# Nanobody mutations at a strand-and-helix site on a Pseudomonas protein

A phenylalanine, sitting on a strand just beyond a glutamate and a proline, is the landmark of this site, and helices bearing charged side chains lie around it. The target is a cytoplasmic protein from Pseudomonas, and the binder is a nanobody. All structures and binding effects here are computed rather than measured, and may be mistaken.

Target sequence: MRTSIYDRISEQRLREEQRQEEERLAQEALDAPPPPSERFLTNELSFVRPVGFKDKTFHVFTLTDIGPSPLSVVVGRSVVEDDADLETVAQQLLKELGKSLSHLQWVEPLFPTQIAGVDARQVEFKWRQQGQPVHQLQVIFLHQDEQQQPLLMQITATSNGTKGMTPEERAAFFSIIDTLELRRPDAAPDTTDGEAVSV

Starting nanobody: QVQLQESGGGLVQPGGSLRLSCAASGFTLSDSVMNWVRQAPEKGLEWVSAILSGDGRTYYKDSVKGRFTVSRDNAKNTLYLQMNSLKPEDAAQYYCAKYDIEDFEKKEYRGQGTQVTVSS

Predicted structure:
Amino acid sequence: MRTSIYDRISEQRLREEQRQEEERLAQEALDAPPPPSERFLTNELSFVRPVGFKDKTFHVFTLTDIGPSPLSVVVGRSVVEDDADLETVAQQLLKELGKSLSHLQWVEPLFPTQIAGVDARQVEFKWRQQGQPVHQLQVIFLHQDEQQQPLLMQITATSNGTKGMTPEERAAFFSIIDTLELRRPDAAPDTTDGEAVSV
Amino acid sequence: QVQLQESGGGLVQPGGSLRLSCAASGFTLSDSVMNWVRQAPEKGLEWVSAILSGDGRTYYKDSVKGRFTVSRDNAKNTLYLQMNSLKPEDAAQYYCAKYDIEDFEKKEYRGQGTQVTVSS
Repeated sequence: MRTSIYDRISEQRLREEQRQEEERLAQEALDAPPPPSERFLTNELSFVRPVGFKDKTFHVFTLTDIGPSPLSVVVGRSVVEDDADLETVAQQLLKELGKSLSHLQWVEPLFPTQIAGVDARQVEFKWRQQGQPVHQLQVIFLHQDEQQQPLLMQITATSNGTKGMTPEERAAFFSIIDTLELRRPDAAPDTTDGEAVSV
Repeated sequence: QVQLQESGGGLVQPGGSLRLSCAASGFTLSDSVMNWVRQAPEKGLEWVSAILSGDGRTYYKDSVKGRFTVSRDNAKNTLYLQMNSLKPEDAAQYYCAKYDIEDFEKKEYRGQGTQVTVSS
């Protein structure tokens, strides 16, 4: 089973998040009562997440059940600082890519856009993993988890074809982006007809 | 030398239309993502629209979708923004922008801008 490019980039981000989270938890142990446990939910199950466990969940979509996939899409999430600025985070990503990836070539520079009604950044690049071509297209934006902690969302398509990402692969990625909707964990159906009550 | 020059701004009534132009030199417009951004008085810079290199996929801020259309004419190396159904909140200095990456840092090129005024 091959390791995707997203997995390596995500690991660098996750290691930084772990250091920051460990510092925060240590301060909480000194100054405040432990944070309450929270229920972890997926489509299939739920359980109470023990205090201190970090949620490192991401979603991977491939064209194959077993073996190499010509295209994969990864939806990742990372906790960021409360006042994180998308442009600053995106610039840090560019620097990390430059230090981490071999033979990096920009197909499209980082540029601003809007996805699902929120500000986003998009970038497209090629590089080589031990001689193998990698072509990636990435969209990033900020969102919130159920505790309203700020999250960096990363949606990355990876193509390993020798001629780079095909038009069909690009269309598949943009079908995900074009149908993207942000979900609110505690949102109730909005009945604005005749209702003006805030809670 | 990357150079961008915007034109086509002016005064228009609400509901009116304007077409902005951005003449580019020093690079081939279709090889680069191109953007329209705007700045209203006493406000920060706001992204409006983009057109992707190559296939020309377009992007719009939600508040302008259906009213604004970004396009380019590769033979003239010129970017356009067709603005229809203009509203007072669209009044701003409009810039076209090109982005690049140099030494793994984002670089932005913008022109002088063109003023769009919508009478209220």

Numbering runs sequentially along each chain, without an antibody scheme. At the start, the binder's Val33, Ala50, Leu52, Tyr59 and Tyr99 surround target Phe111. Each candidate is made from, and compared with, the best design so far, called the parent sequence.

1. Once G54V is adopted, the binder is predicted to hold the target more tightly. Gly54 in CDR2 has no lasting contact, whereas valine rests against target Glu108 and Arg170 and makes a backbone hydrogen bond to Glu108. Binder Ser53 gains a similar bond, although Val33 loses its packing against that glutamate. Valine probably both adds surface and steadies a flexible loop. The mutation is carried forward.

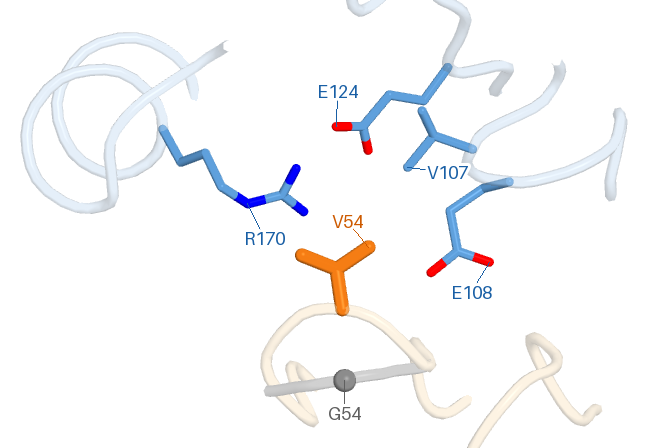
G54V beside target Glu108 and Arg170, with the old side chain gray, the new one orange and target residues blue. Only one of the repeated predictions is pictured each time, with dashes for its possible hydrogen bonds; only those that persist from model to model count as bonds in the text.

2. The V33Y+D100T candidate is likely to bind far less avidly than the parent sequence. No reliable complex emerges. Val33 in CDR1 fits against target Pro109 and Phe111, while Asp100 in CDR3 only grazes Pro109. Crowding by tyrosine is plausible, but the mutations are not separated.

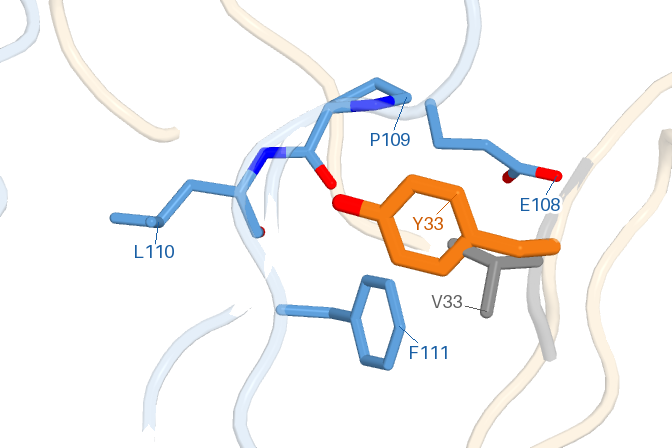
V33Y with target Glu108, Pro109 and Phe111.

3. If L52H+E105R is introduced, the predicted verdict is severe impairment. The binder finds no convincing position. Histidine puts a polar ring where Leu52 in CDR2 covers target Glu108 and Phe111. Arginine reverses the charge of Glu105 in CDR3, which pairs with target Lys95. Either could be responsible.

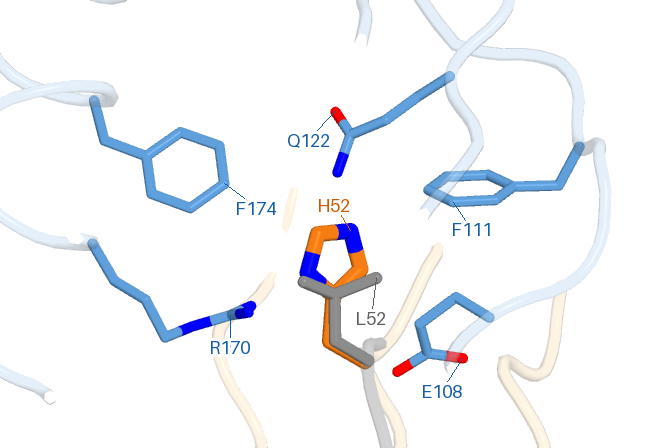
L52H, laid onto the parent's pose, near target Glu108 and Phe111.

4. Given D100E, computed binding stays level. Either acid merely brushes target Pro109, so the extra methylene seems to find nothing useful. Binder Glu105 loses contact with target Gln91 at no evident cost, and the parent sequence stays.

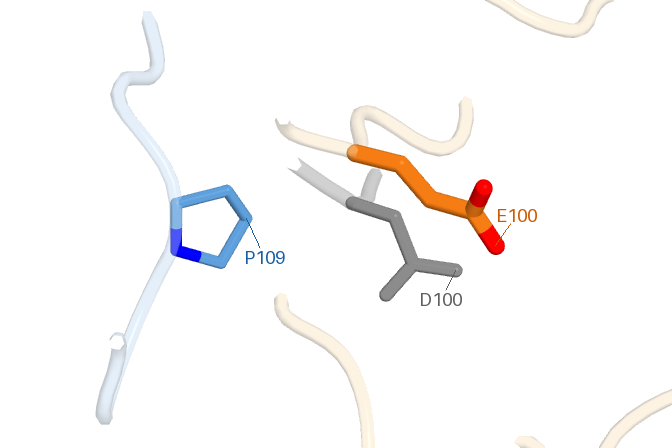
D100E next to target Pro109.

5. With V33N+S53M+F104Q+E105Q in place, the binder is expected to hold far more loosely. The modelled complex is uncertain, leaving only the old contacts to read. Methionine removes the Ser53 hydroxyl that bonds to target Glu108, and Gln105 lacks a charge for target Lys95. Amides also replace nonpolar Val33 and Phe104, the CDR3 ring lying on target Gly98, Leu104 and Trp106.

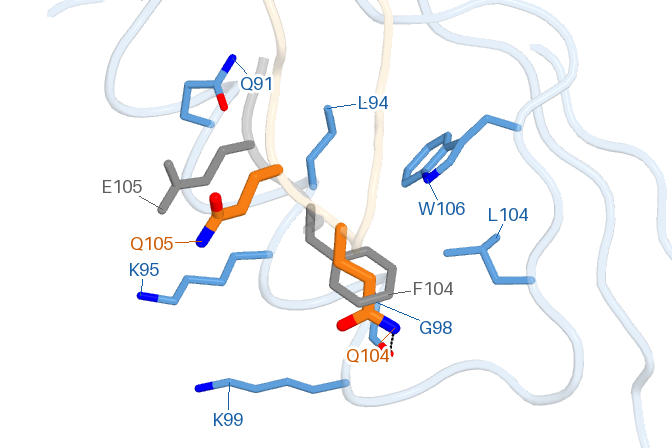
F104Q+E105Q among target Lys95, Gly98, Leu104 and Trp106.

6. The I101M candidate is predicted to bind about as well as the parent sequence. At this CDR3 position, methionine keeps isoleucine's contacts with target Trp106 and Pro109 but loses Leu94. Nearby, binder Phe104 trades a backbone hydrogen bond to target Gln91 for contact with Lys95, and binder Glu105 stops packing against both. The patch apparently tolerates a flexible hydrophobic chain, but the mutation is not kept.

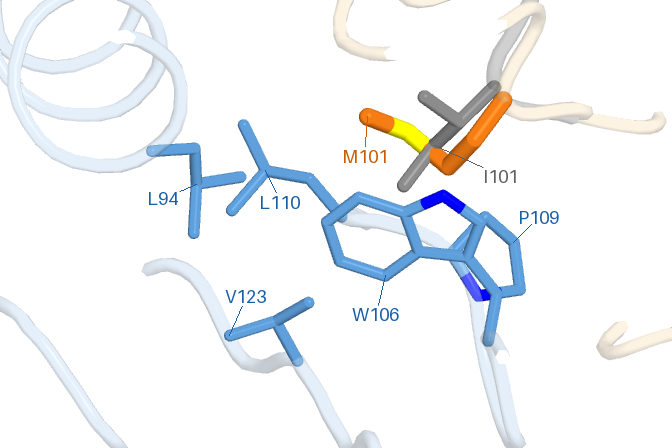
I101M with target Leu94, Trp106 and Pro109.

7. For L52D+K106Y, the computed verdict is a large impairment. No dependable binding mode appears. Aspartate would replace Leu52's hydrophobic contact with a negative charge beside target Glu108. Tyrosine cannot reproduce the salt bridge from Lys106 in CDR3 to target Glu87. Both look unfavorable, and their shares are unknown.

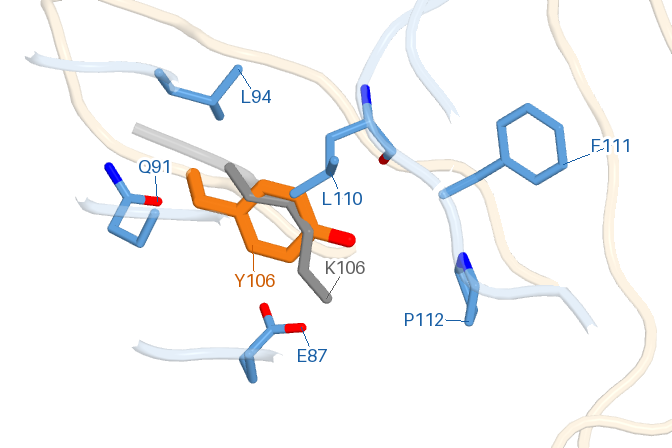
K106Y, superposed on the parent's pose, near target Glu87 and Gln91.

8. Given S53T+V54G+Y99T+K106Y, predicted binding drops steeply. The binder cannot be placed with confidence. This candidate undoes the helpful Val54, branches the side chain that bonds to target Glu108, and gives up the charge facing target Glu87. It also strips the Tyr99 ring in CDR3 from target Phe111 and Pro112. No single cause can be assigned.

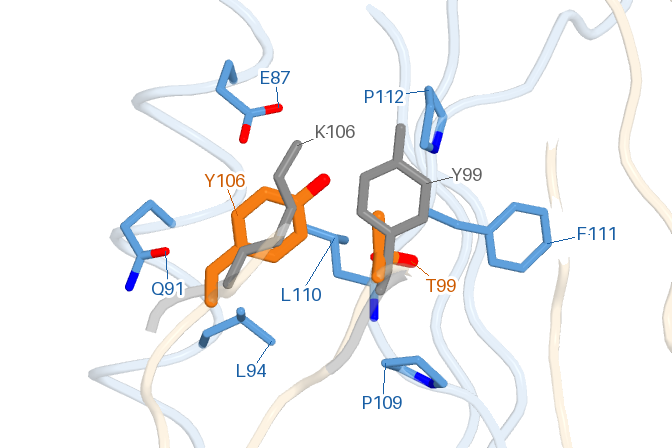
K106Y+Y99T, laid onto the parent's pose, with target Glu87, Phe111 and Pro112.

9. Once K106L is made, the modelled binder holds more loosely. Leucine reaches target Leu110 and avoids lysine's proximity to the like-charged target Arg121. However, the salt bridge to target Glu87 and the backbone hydrogen bond to Gln91 disappear, as does the bridge from binder Glu105 to target Lys95. The new packing seems a poor exchange for those polar contacts.

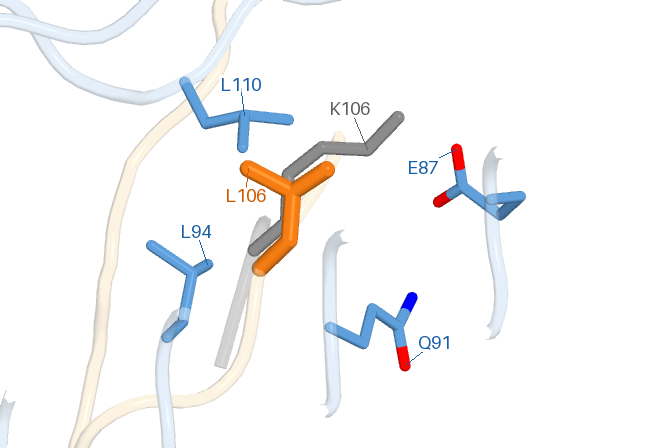
K106L among target Glu87, Gln91 and Leu110.

10. The V33W+R57K+Y59R+I101V candidate is expected to bind much less avidly than the parent sequence. Its placement is unreliable. In the parent's CDR2, Arg57 lies on target Phe174 and pairs with Asp178, while Tyr59 touches target Phe111 and hydrogen-bonds to Gln122. Altering both, greatly enlarging residue 33 and shortening residue 101 could disturb much of the interface.

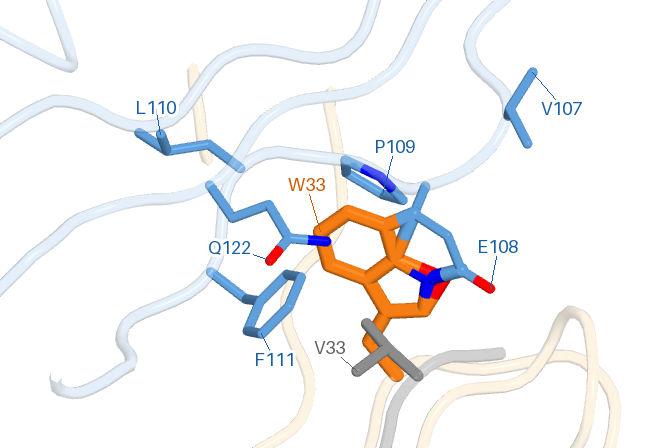
V33W near target Glu108, Pro109 and Phe111.

11. If V33L+D100E is introduced, the predicted verdict is improvement. Leu33 keeps valine's packing against target Pro109 and Phe111 but loses the backbone hydrogen bond to Glu108, and binder Glu100 remains peripheral. Contacts also shift around target Gln91, Lys95 and Gln114. Since D100E alone is neutral on this same parent, leucine probably supplies the gain, perhaps by filling the space better. Both mutations are carried forward.

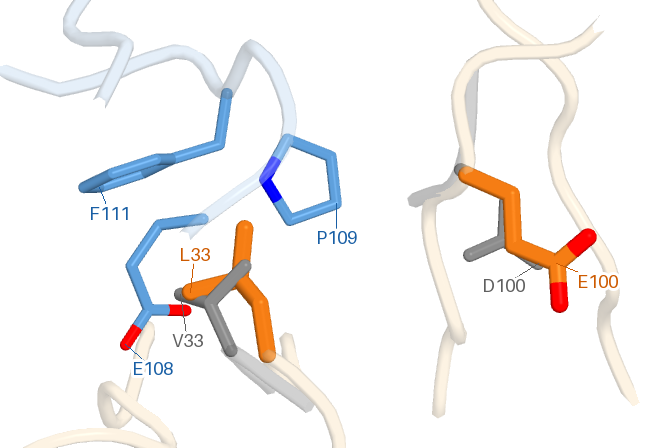
V33L+D100E with target Glu108, Pro109 and Phe111.

12. Given E105F, computed binding falls sharply. Phenylalanine still leans on target Lys95 but cannot form glutamate's salt bridge. This suggests that the charge matters more than the packing in this parent sequence.

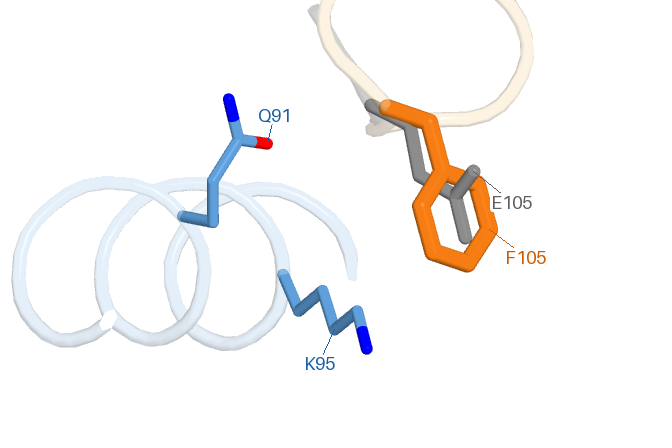
E105F beside target Gln91 and Lys95.

13. With S32A+Y99L+I101M+K106R in place, the binder is predicted to hold more tightly. Arg106 keeps the salt bridge to target Glu87 and hydrogen-bonds to the Leu110 backbone, though it loses the Gln91 bond and lies near Arg121. Leu99 retains target Pro109 and Phe111 but releases Pro112, while Met101 covers target Leu94, Trp106 and Pro109 as isoleucine does. Binder Asp103 gains a backbone hydrogen bond to target Trp106, and residue 32 in CDR1 has no stable contact in either form. The new hydrogen bonds may explain the gain, but no mutation is isolated. All four are carried forward.

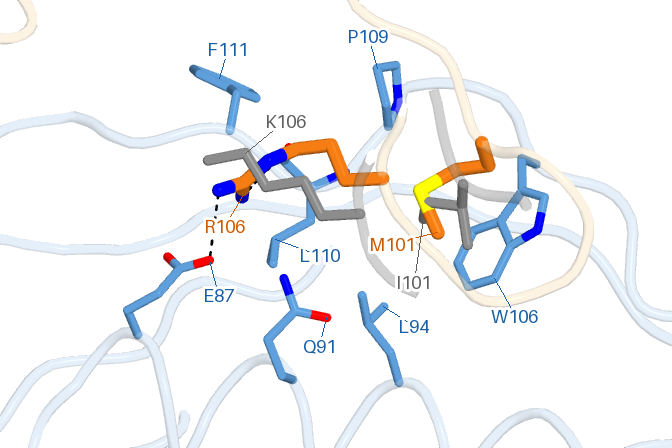
K106R+I101M among target Glu87, Leu94, Trp106 and Leu110.

14. The D55E+Y59F+F104Y+R106K candidate is expected to bind less avidly than the parent sequence. Glu55 in CDR2 preserves aspartate's salt bridge to target Arg170. Phe59 gains target Phe174 but loses the hydrogen bond to Gln122, and Tyr104 slips off target Trp106. Lys106 keeps target Glu87 without bonding to Leu110. These conservative changes may add up through small losses.

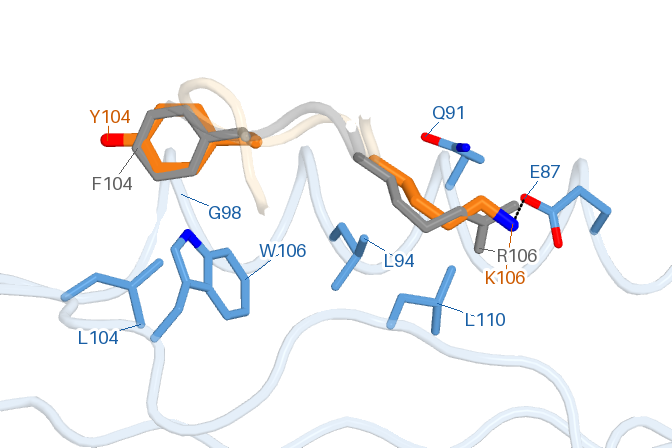
F104Y+R106K with target Glu87, Leu104, Trp106 and Leu110.

15. For S53R+Y59W+M101W+R106F, the modelled verdict is heavy impairment. No trustworthy arrangement is found. Bulky residues replace the side chains that make polar bonds to target Glu108, Gln122 and Glu87, and binder Trp101 would have to fit where methionine meets target Leu94 and Trp106. Crowding and lost bonds are both plausible.

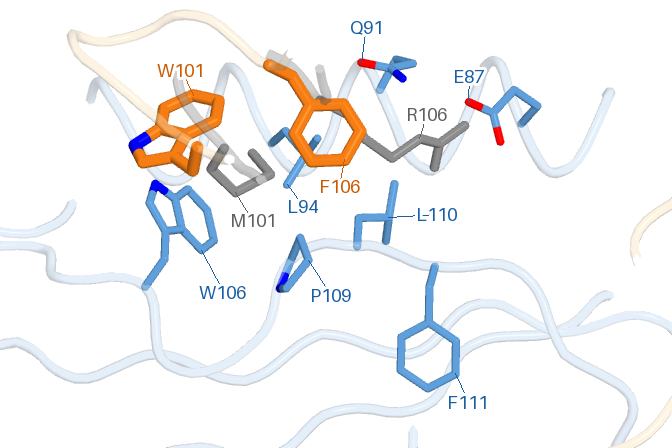
R106F+M101W, superposed on the parent's pose, near target Glu87, Leu94 and Trp106.

16. Given M101Y, predicted binding drops a long way. Tyrosine keeps target Leu94 and Pro109 but exchanges Trp106 for Leu110, and binder Asp103 loses its backbone hydrogen bond to that tryptophan. A rigid ring seems to fit poorly where isoleucine and methionine both serve.

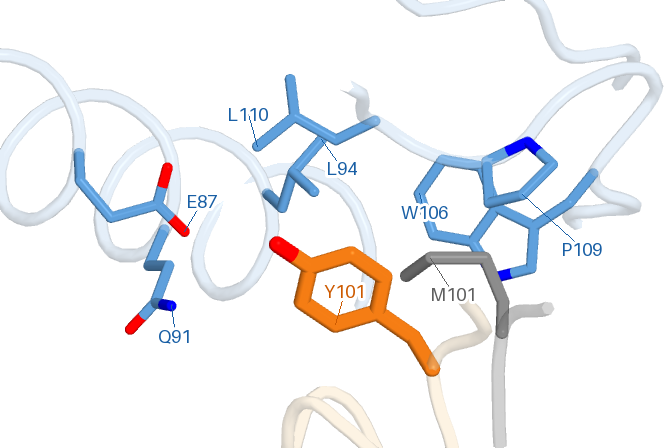
M101Y among target Leu94, Trp106, Pro109 and Leu110.

The best design is candidate 13, carrying S32A+V33L+G54V+Y99L+D100E+I101M+K106R. It is predicted to bind far better than the starting nanobody, and its interface is modelled with confidence.

Final sequence: QVQLQESGGGLVQPGGSLRLSCAASGFTLSDALMNWVRQAPEKGLEWVSAILSVDGRTYYKDSVKGRFTVSRDNAKNTLYLQMNSLKPEDAAQYYCAKLEMEDFERKEYRGQGTQVTVSS

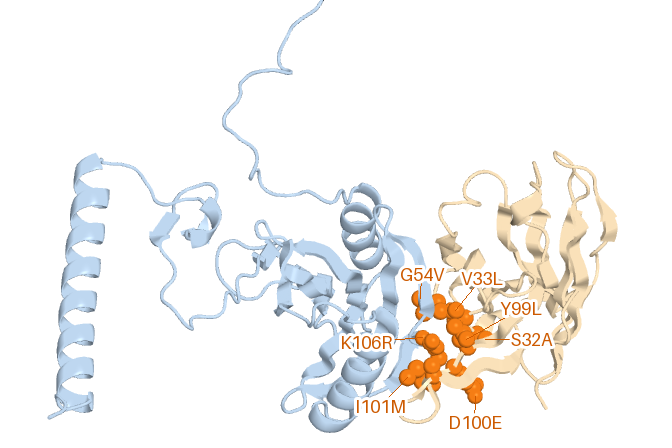
The whole final complex, with the target pale blue, the binder pale orange and side chains that differ from the start as orange spheres.

The predictions favor a hydrophobic cover over target Pro109 and Phe111, built from binder Leu33, Ala50, Leu52, Tyr59 and Leu99. Framework Trp47 and Asp62 extend the interface to target Gln114. Beside target Trp106, the binder does best with isoleucine or methionine at 101 and with Phe104 retained.

Around that core, the models favor binder Ser53 and Val54 bonding to target Glu108, and a positive residue at 106 facing target Glu87. Binder Asp55 and Arg57 complement target Arg170 and Asp178, though neither is tested alone. Binder Glu105 also looks worth keeping, even though its salt bridge is not among the final contacts.

The clearest things to avoid are tyrosine at 101, phenylalanine at 105 and loss of the charge at 106. Aromatics at 33 and polar residues at 52 also look unfavorable, but that evidence comes only from combined mutations.